# Side-chain replacements in a minibinder against a CheW-like protein

Target, a CheW-like domain-containing protein from Burkholderiaceae: MLFLVFELDGERYALDAREIVRVLPLQPVRAFAGTPPYIAGVIDHEGAPVPVIDMAMLALGRPARMLMSTRLVLVDDNAPAASNVVSAAGESVPPRRIALLLECATRTQTLAPEAFAEAGIATPEARWLGPVARDAHGFVQWVKVGQLLDERVRALLFPDPPTWRDAASGNVSPTGRAP

Starting minibinder, 77 residues: MKTIKELLEEELKEFLKNQKNIFKINYFIYKVKSLQSFDYEEDFKKIEDEEDKEIYEKIFVKSIKEQIKEIKEEVKQ

A model of the two together, with the target as the first chain:
Amino acid sequence: MLFLVFELDGERYALDAREIVRVLPLQPVRAFAGTPPYIAGVIDHEGAPVPVIDMAMLALGRPARMLMSTRLVLVDDNAPAASNVVSAAGESVPPRRIALLLECATRTQTLAPEAFAEAGIATPEARWLGPVARDAHGFVQWVKVGQLLDERVRALLFPDPPTWRDAASGNVSPTGRAP
Amino acid sequence: MKTIKELLEEELKEFLKNQKNIFKINYFIYKVKSLQSFDYEEDFKKIEDEEDKEIYEKIFVKSIKEQIKEIKEEVKQ
Repeated sequence: MLFLVFELDGERYALDAREIVRVLPLQPVRAFAGTPPYIAGVIDHEGAPVPVIDMAMLALGRPARMLMSTRLVLVDDNAPAASNVVSAAGESVPPRRIALLLECATRTQTLAPEAFAEAGIATPEARWLGPVARDAHGFVQWVKVGQLLDERVRALLFPDPPTWRDAASGNVSPTGRAP
Repeated sequence: MKTIKELLEEELKEFLKNQKNIFKINYFIYKVKSLQSFDYEEDFKKIEDEEDKEIYEKIFVKSIKEQIKEIKEEVKQ
């Protein structure tokens, strides 16, 4: 399997390349109030706001350094739960996208999935930490993209868009309308 | 196939040939140099699976071409 490899303070992490939509250079991130500290804000991507996760803040409790090797990596959030992205008539429903702010994201590597083993340590507060492989350079840890956000944070970042059609379909407040 | 480095060098050379505004030149050089921080060429040579080669092309090569196009549009304003 092809992985994008990034580093945080000398620790190597692997991101499944099949979850990546695009690798972007750094761009300004607009702050977004009322989120956990690891939500750096939003970027504009093709006219849509995309939330940014600061992986250095998430993993280490410090802001990511803005270096030439630092990248924004656009991924699809939880692809199995958002699998209704294209209708049979070709209607495109964009998946929920997030951007990962990654230090030292300049290498790719092919790793066998079988080379990864569970760390044997439960990390319920960091469920995004997946299994670990070893190579000639030391350990590399698989990042589980679908485990980066909990549902509370997802609801904050991706509120259901209010539409008059959704209100007409029965998601209205109880107002005494029969049947 | 051109490498990402060769692609970036060609785009920089062409931009400098036609542009005289020093602020636009400095902005373009800064943005393009941030793209040059990717060193995926040697890693690509190690990929044997054809699906993985297609993923690599989609993620990195196509993305670089699109980013260069966006930078050129920003400079036109």

The target site comprised strand residues M1, L2, L4, R22, V23, R71, R107, T108 and T110, helical residues A17 and R18, and loop residues I20, P25, L26, E46, L67, M68, S69, A105 and T106. Binding was never measured; all structures and outcomes were computed. Each mutant was made from, and compared with, the best design so far, called the reference.

## 1. F38I/K46R/S63T

F38I/K46R/S63T came out behind in the prediction and was not kept. Binder F38 had rested against target V23 and R71, and binder S63 had hydrogen-bonded to the target V23 backbone. The mutant could not be placed reliably, leaving its contacts unknown.

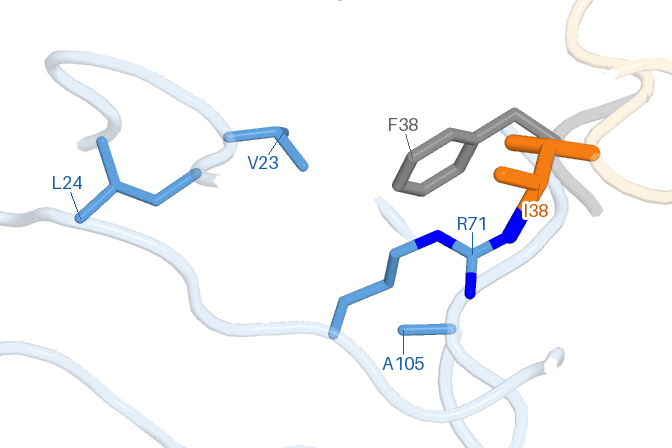
F38I with target V23, L24, R71 and A105, showing the old side chain in gray, the new in orange and target residues in blue. Here and below, any dashes link polar atoms that lie close in one sampled model; the text follows the consensus of the predictions, so the two can differ.

## 2. K58R/Q67T

With K58R/Q67T, predicted affinity increased greatly, and this mutant became the reference. Binder K58 had lacked a steady partner, whereas arginine hydrogen-bonded to the backbone of target I20 and V21. Binder position 67 traded a hydrogen bond to the target V23 backbone for one to target R22. Either replacement could account for the gain.

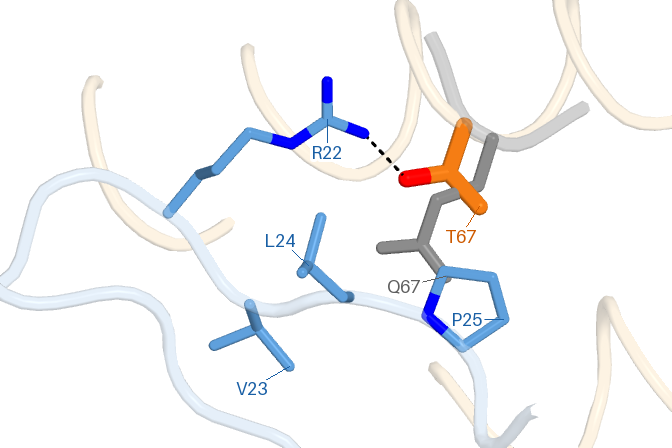
Q67T with target R22, V23, L24 and P25.

## 3. K31I/S37T/I59V

K31I/S37T/I59V was expected to enhance affinity and was carried forward. Binder position 31 exchanged a hydrogen bond to the target L26 backbone for packing against target P25. Binder position 37 turned from target T106 to M68 and R71, while binder V59 retained target I20 but lost A17. Added nonpolar contact along helix 2 may have helped.

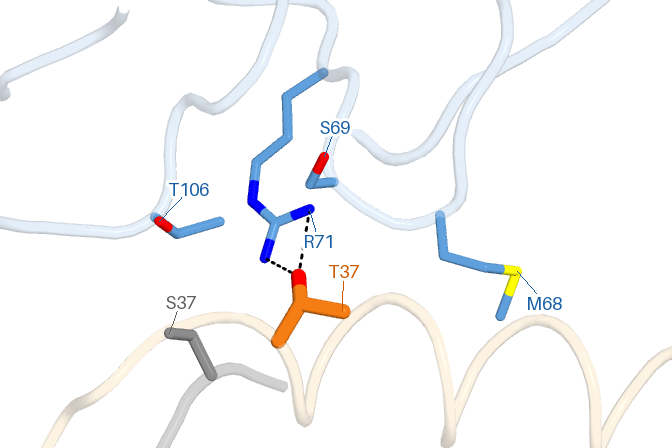
S37T with target M68, S69, R71 and T106.

## 4. L7Q/D43Q/F60I

L7Q/D43Q/F60I left predicted binding about the same, so the reference stood. Binder Q43 lost the salt bridge to target R107 but added hydrogen bonds to target T106 and T108. Binder F60 had spanned target L4, A17, I20, V23 and T108; isoleucine reached only T108. Binder position 7 stayed out of contact.

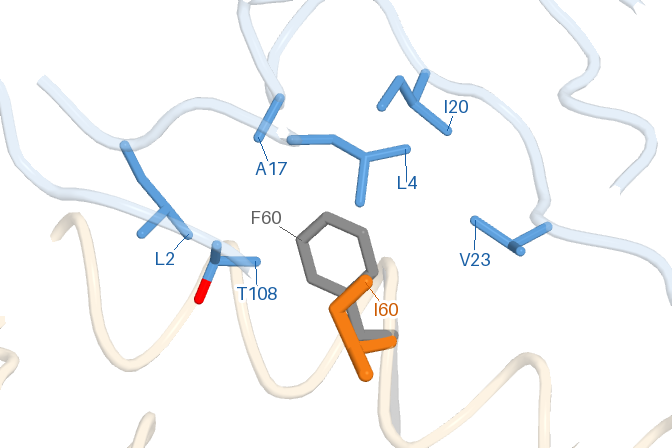
F60I with target L4, A17, I20, V23 and T108.

## 5. Y56S/S63D/E66W

Predicted binding was much weaker for Y56S/S63D/E66W, which was dropped. No dependable complex emerged. In the reference, binder Y56 covered target L2 and T108, binder S63 bonded to the target V23 backbone, and binder E66 paired with target R22. Disturbing any of these could have been costly.

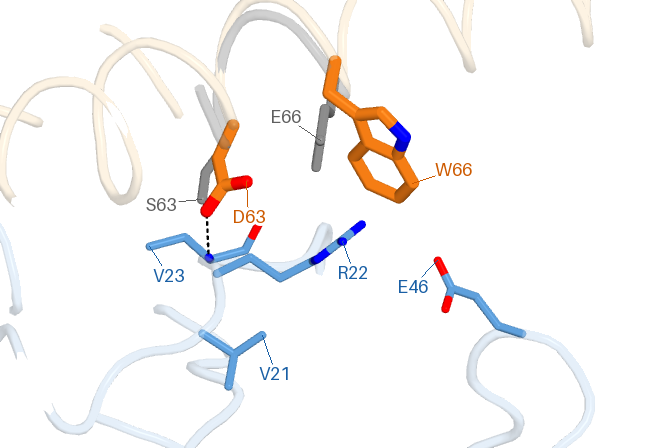
S63D and E66W with target V21, R22, V23 and E46.

## 6. Y56A/S63Q/E66K

Y56A/S63Q/E66K came out far behind in the prediction. Binder A56 only grazed target L2, and binder Q63 bonded to target R22 instead of V23. Binder K66 paired with target E46 but put a positive charge beside target R22. The binder shifted and helix 2 lost contacts with target M68, perhaps through poorer packing and repulsion.

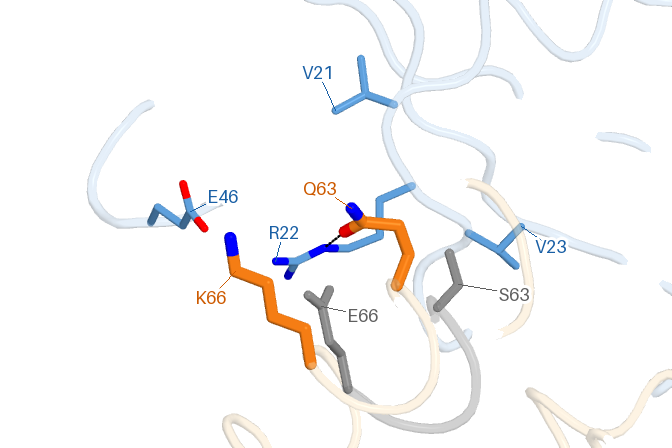
S63Q and E66K with target V21, R22, V23 and E46.

## 7. L35F/E70L

Predicted affinity decreased with L35F/E70L. The larger binder F35 reached target P25, but binder L70 lost the salt bridge that glutamate had made with target R22. Packing by binder I55 and F60 also thinned. These losses apparently outweighed the new aromatic contact.

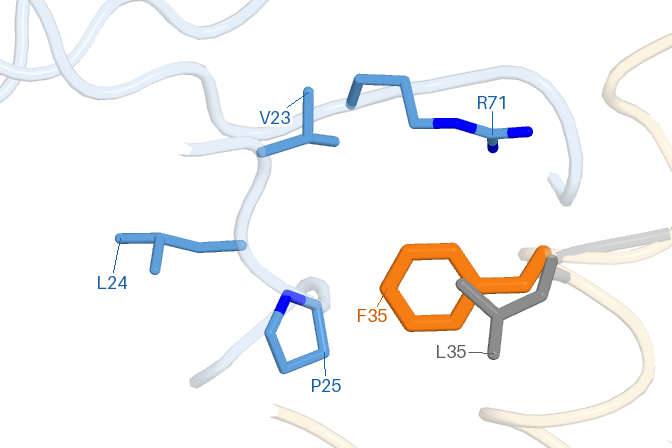
L35F with target V23, L24, P25 and R71.

## 8. D43E/I55L/E66N

D43E/I55L/E66N was expected to reduce affinity sharply. Binder L55 kept the same partners, target L2, A17 and R18. However, the longer binder E43 made no salt bridge with target R107, and neutral binder N66 scarcely met target R22. Because mutant 4 had tolerated losing the former bridge, the latter loss seemed the likelier contributor.

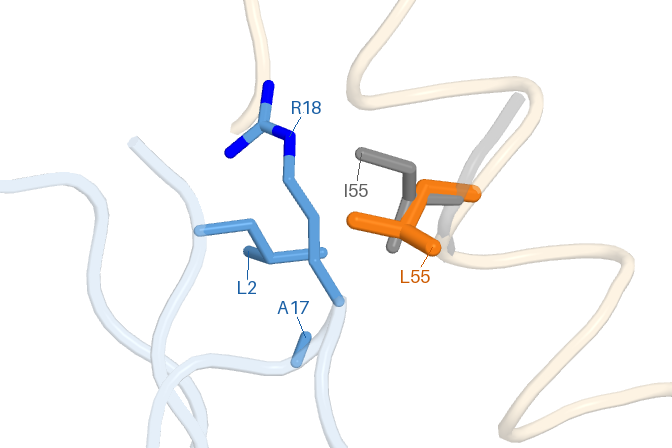
I55L with target L2, A17 and R18.

## 9. I31V/K33F/S34Q

For I31V/K33F/S34Q, predicted binding was weaker, and mutant 3 remained the reference. Binder V31 still met target P25, but binder F33 largely lost the contact that lysine had made with target M68. Binder Q34 packed more widely and hydrogen-bonded to the backbone of target L26 and T70 instead of M68. Wider contact thus did not ensure a better prediction.

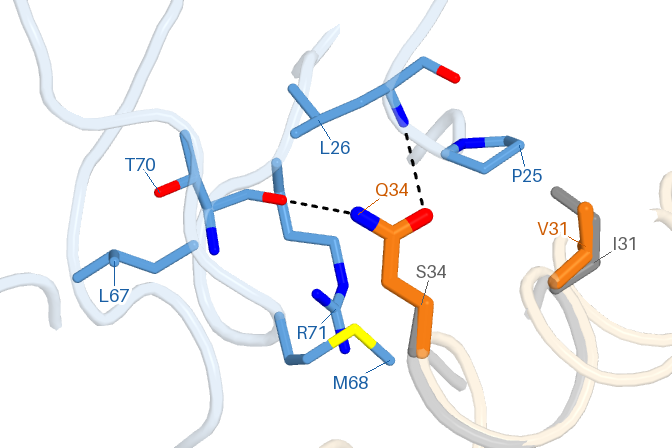
S34Q and I31V with target P25, L26, M68, T70 and R71.

## 10. Q19E/Y56F/F60I

Q19E/Y56F/F60I came out ahead in the prediction and became the reference. Binder F56 kept the tyrosine's partners, target L2 and T108, binder I60 retained only target T108, and binder position 19 stayed off the interface. Removing a hydroxyl beside a leucine might have helped, but the contacts did not explain the gain.

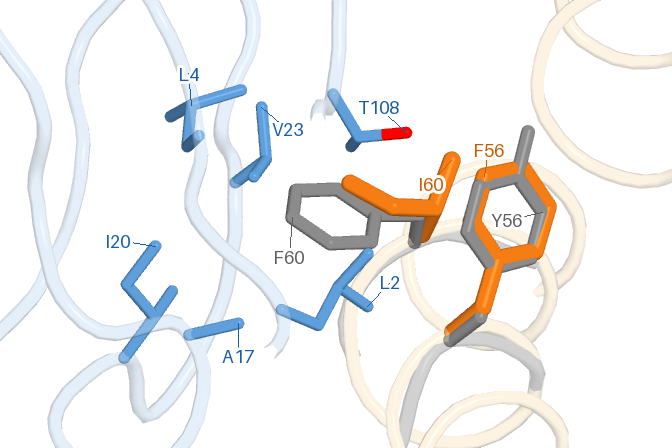
F60I and Y56F with target L2, L4, A17, I20, V23 and T108.

## 11. F15I/D43Q

Predicted affinity was essentially unchanged by F15I/D43Q, which was not adopted. Binder position 15 had no steady target partner before or after. Binder Q43 gave up the salt bridge but still lay against target R107 and bonded to the target T108 backbone, suggesting that the charge was dispensable.

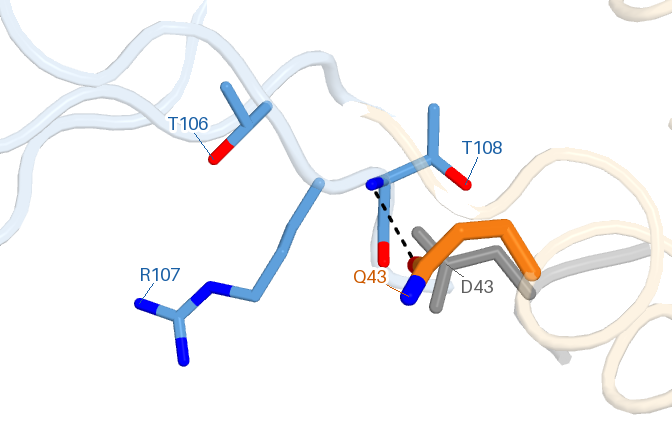
D43Q with target T106, R107 and T108.

## 12. I31L/T37G/I60F

With I31L/T37G/I60F, predicted affinity decreased steeply. Binder F60 regained broad packing, but binder L31 lost target P25, and binder G37 lost packing against target M68 and S69 and the hydrogen bond to target R71. Glycine also tends to destabilize helices, so a loosened helix 2 was a plausible cause.

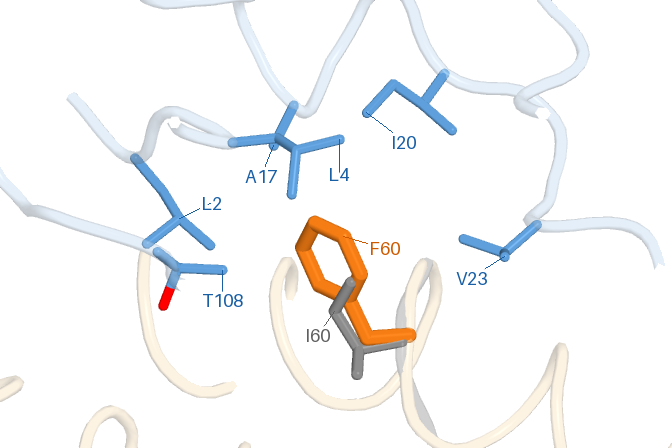
I60F with target L4, A17, V23 and T108.

## 13. D43V/E51L/D52Y

D43V/E51L/D52Y fell far behind in the prediction, with no trustworthy placement on the target. Binder D43 had engaged target R107 and T108, binder E51 had brushed target R18, and binder D52 had met target M1 and L2. A valine side chain cannot hydrogen-bond and tyrosine may have been too bulky, but the cause remained unresolved.

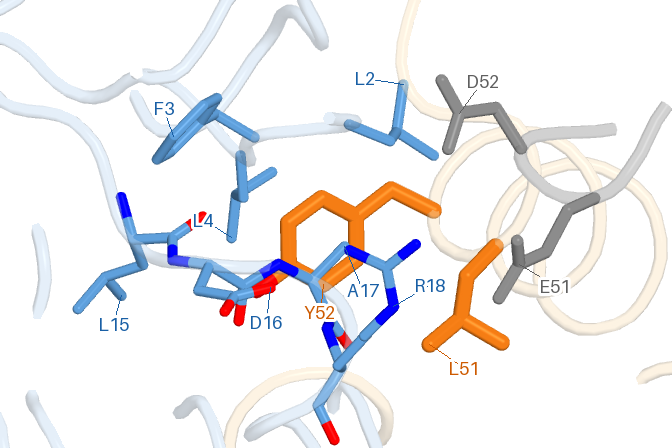
D52Y and E51L, laid onto the reference pose, with target L2, L4, A17 and R18.

## 14. D43Q/K46E

D43Q/K46E came out about level in the prediction, leaving the reference in place. Binder Q43 again kept the hydrogen bond to the target T108 backbone. Replacing binder K46 removed a positive charge near target R107, but the glutamate found no steady partner.

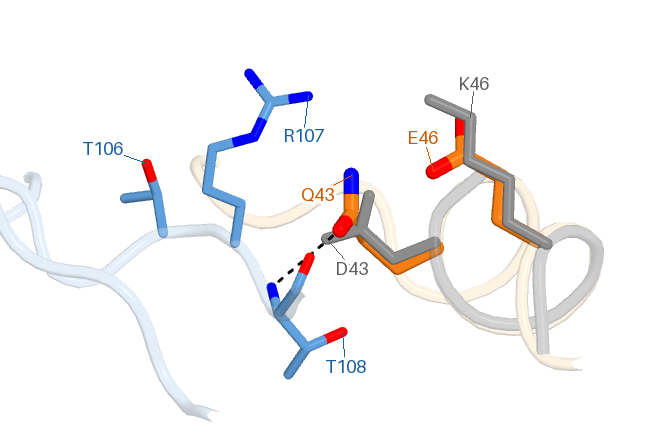
D43Q and K46E with target T106, R107 and T108.

## 15. Y30D/D43L/R58E

Y30D/D43L/R58E was expected to reduce affinity greatly, and its bound position was uncertain. Binder Y30 had covered target M68, a poor partner for aspartate, and leucine could not reproduce the polar bonds of binder D43. Binder R58 had by then only skimmed target A17, R18 and I20. No single replacement could be blamed.

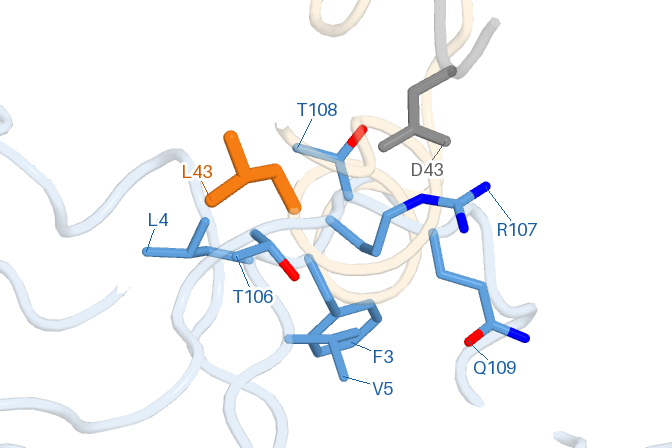
D43L, laid onto the reference pose, with target L4, T106, R107 and T108.

## 16. L7Q/I64P

Predicted binding was far weaker with L7Q/I64P. Neither position held a steady target contact before or after, yet the binder moved, losing contacts with target P25 and M68 and gaining others with target R71 and T106. Since L7Q had been tolerated in mutant 4, the proline probably distorted helix 4.

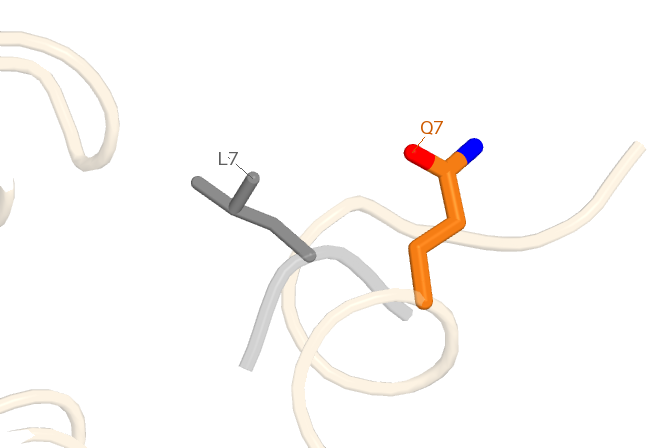
L7Q, with the old binder laid onto the new pose and no target residue near enough to draw.

## What the predictions favored

Mutant 10 was the best overall. It carried Q19E/K31I/S37T/Y56F/K58R/I59V/F60I/Q67T and came out far ahead of the start in the prediction, with a confidently modelled interface.

Final design: MKTIKELLEEELKEFLKNEKNIFKINYFIYIVKSLQTFDYEEDFKKIEDEEDKEIFERVIVKSIKETIKEIKEEVKQ

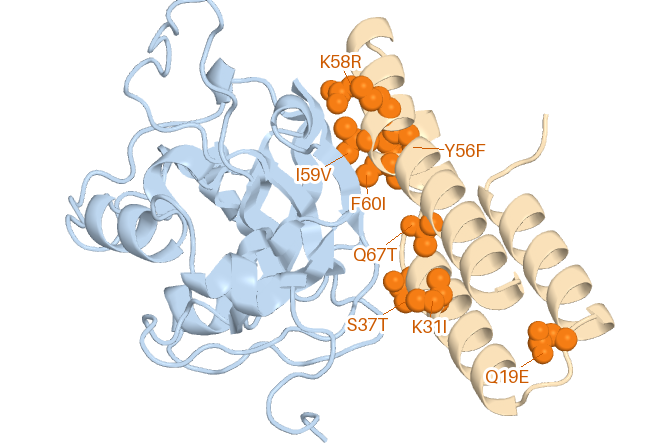
The final complex, with the target in pale blue, the binder in pale orange and side chains that differ from the start as orange spheres.

Because replacements came in groups, individual preferences were inferred. On helix 2, the predictions favored nonpolar contact from binder Y30, I31 and the lysine stem of K33 against target M68 and P25, with small hydroxyl-bearing residues at binder positions 34 and 37 beside target M68 and R71. Binder F38 lay across target L4, R71 and T106 to T108. Binder position 43 suited aspartate or glutamine, both of which bonded to the target T108 backbone.

On helix 4, the predictions favored hydrophobic side chains at binder positions 55, 56, 59 and 60, including an aromatic at 56, facing target L2, A17, I20 and T108. Serine at binder position 63 suited the target V23 backbone, while binder E66, T67 and E70 surrounded target R22 with acidic and hydrogen-bonding groups.

The binder changes to avoid, judging from the mutants that fell behind, were loss of the acids at 66 or 70, small residues at 56, nonpolar residues at 43, and glycine or proline within the contacting helices.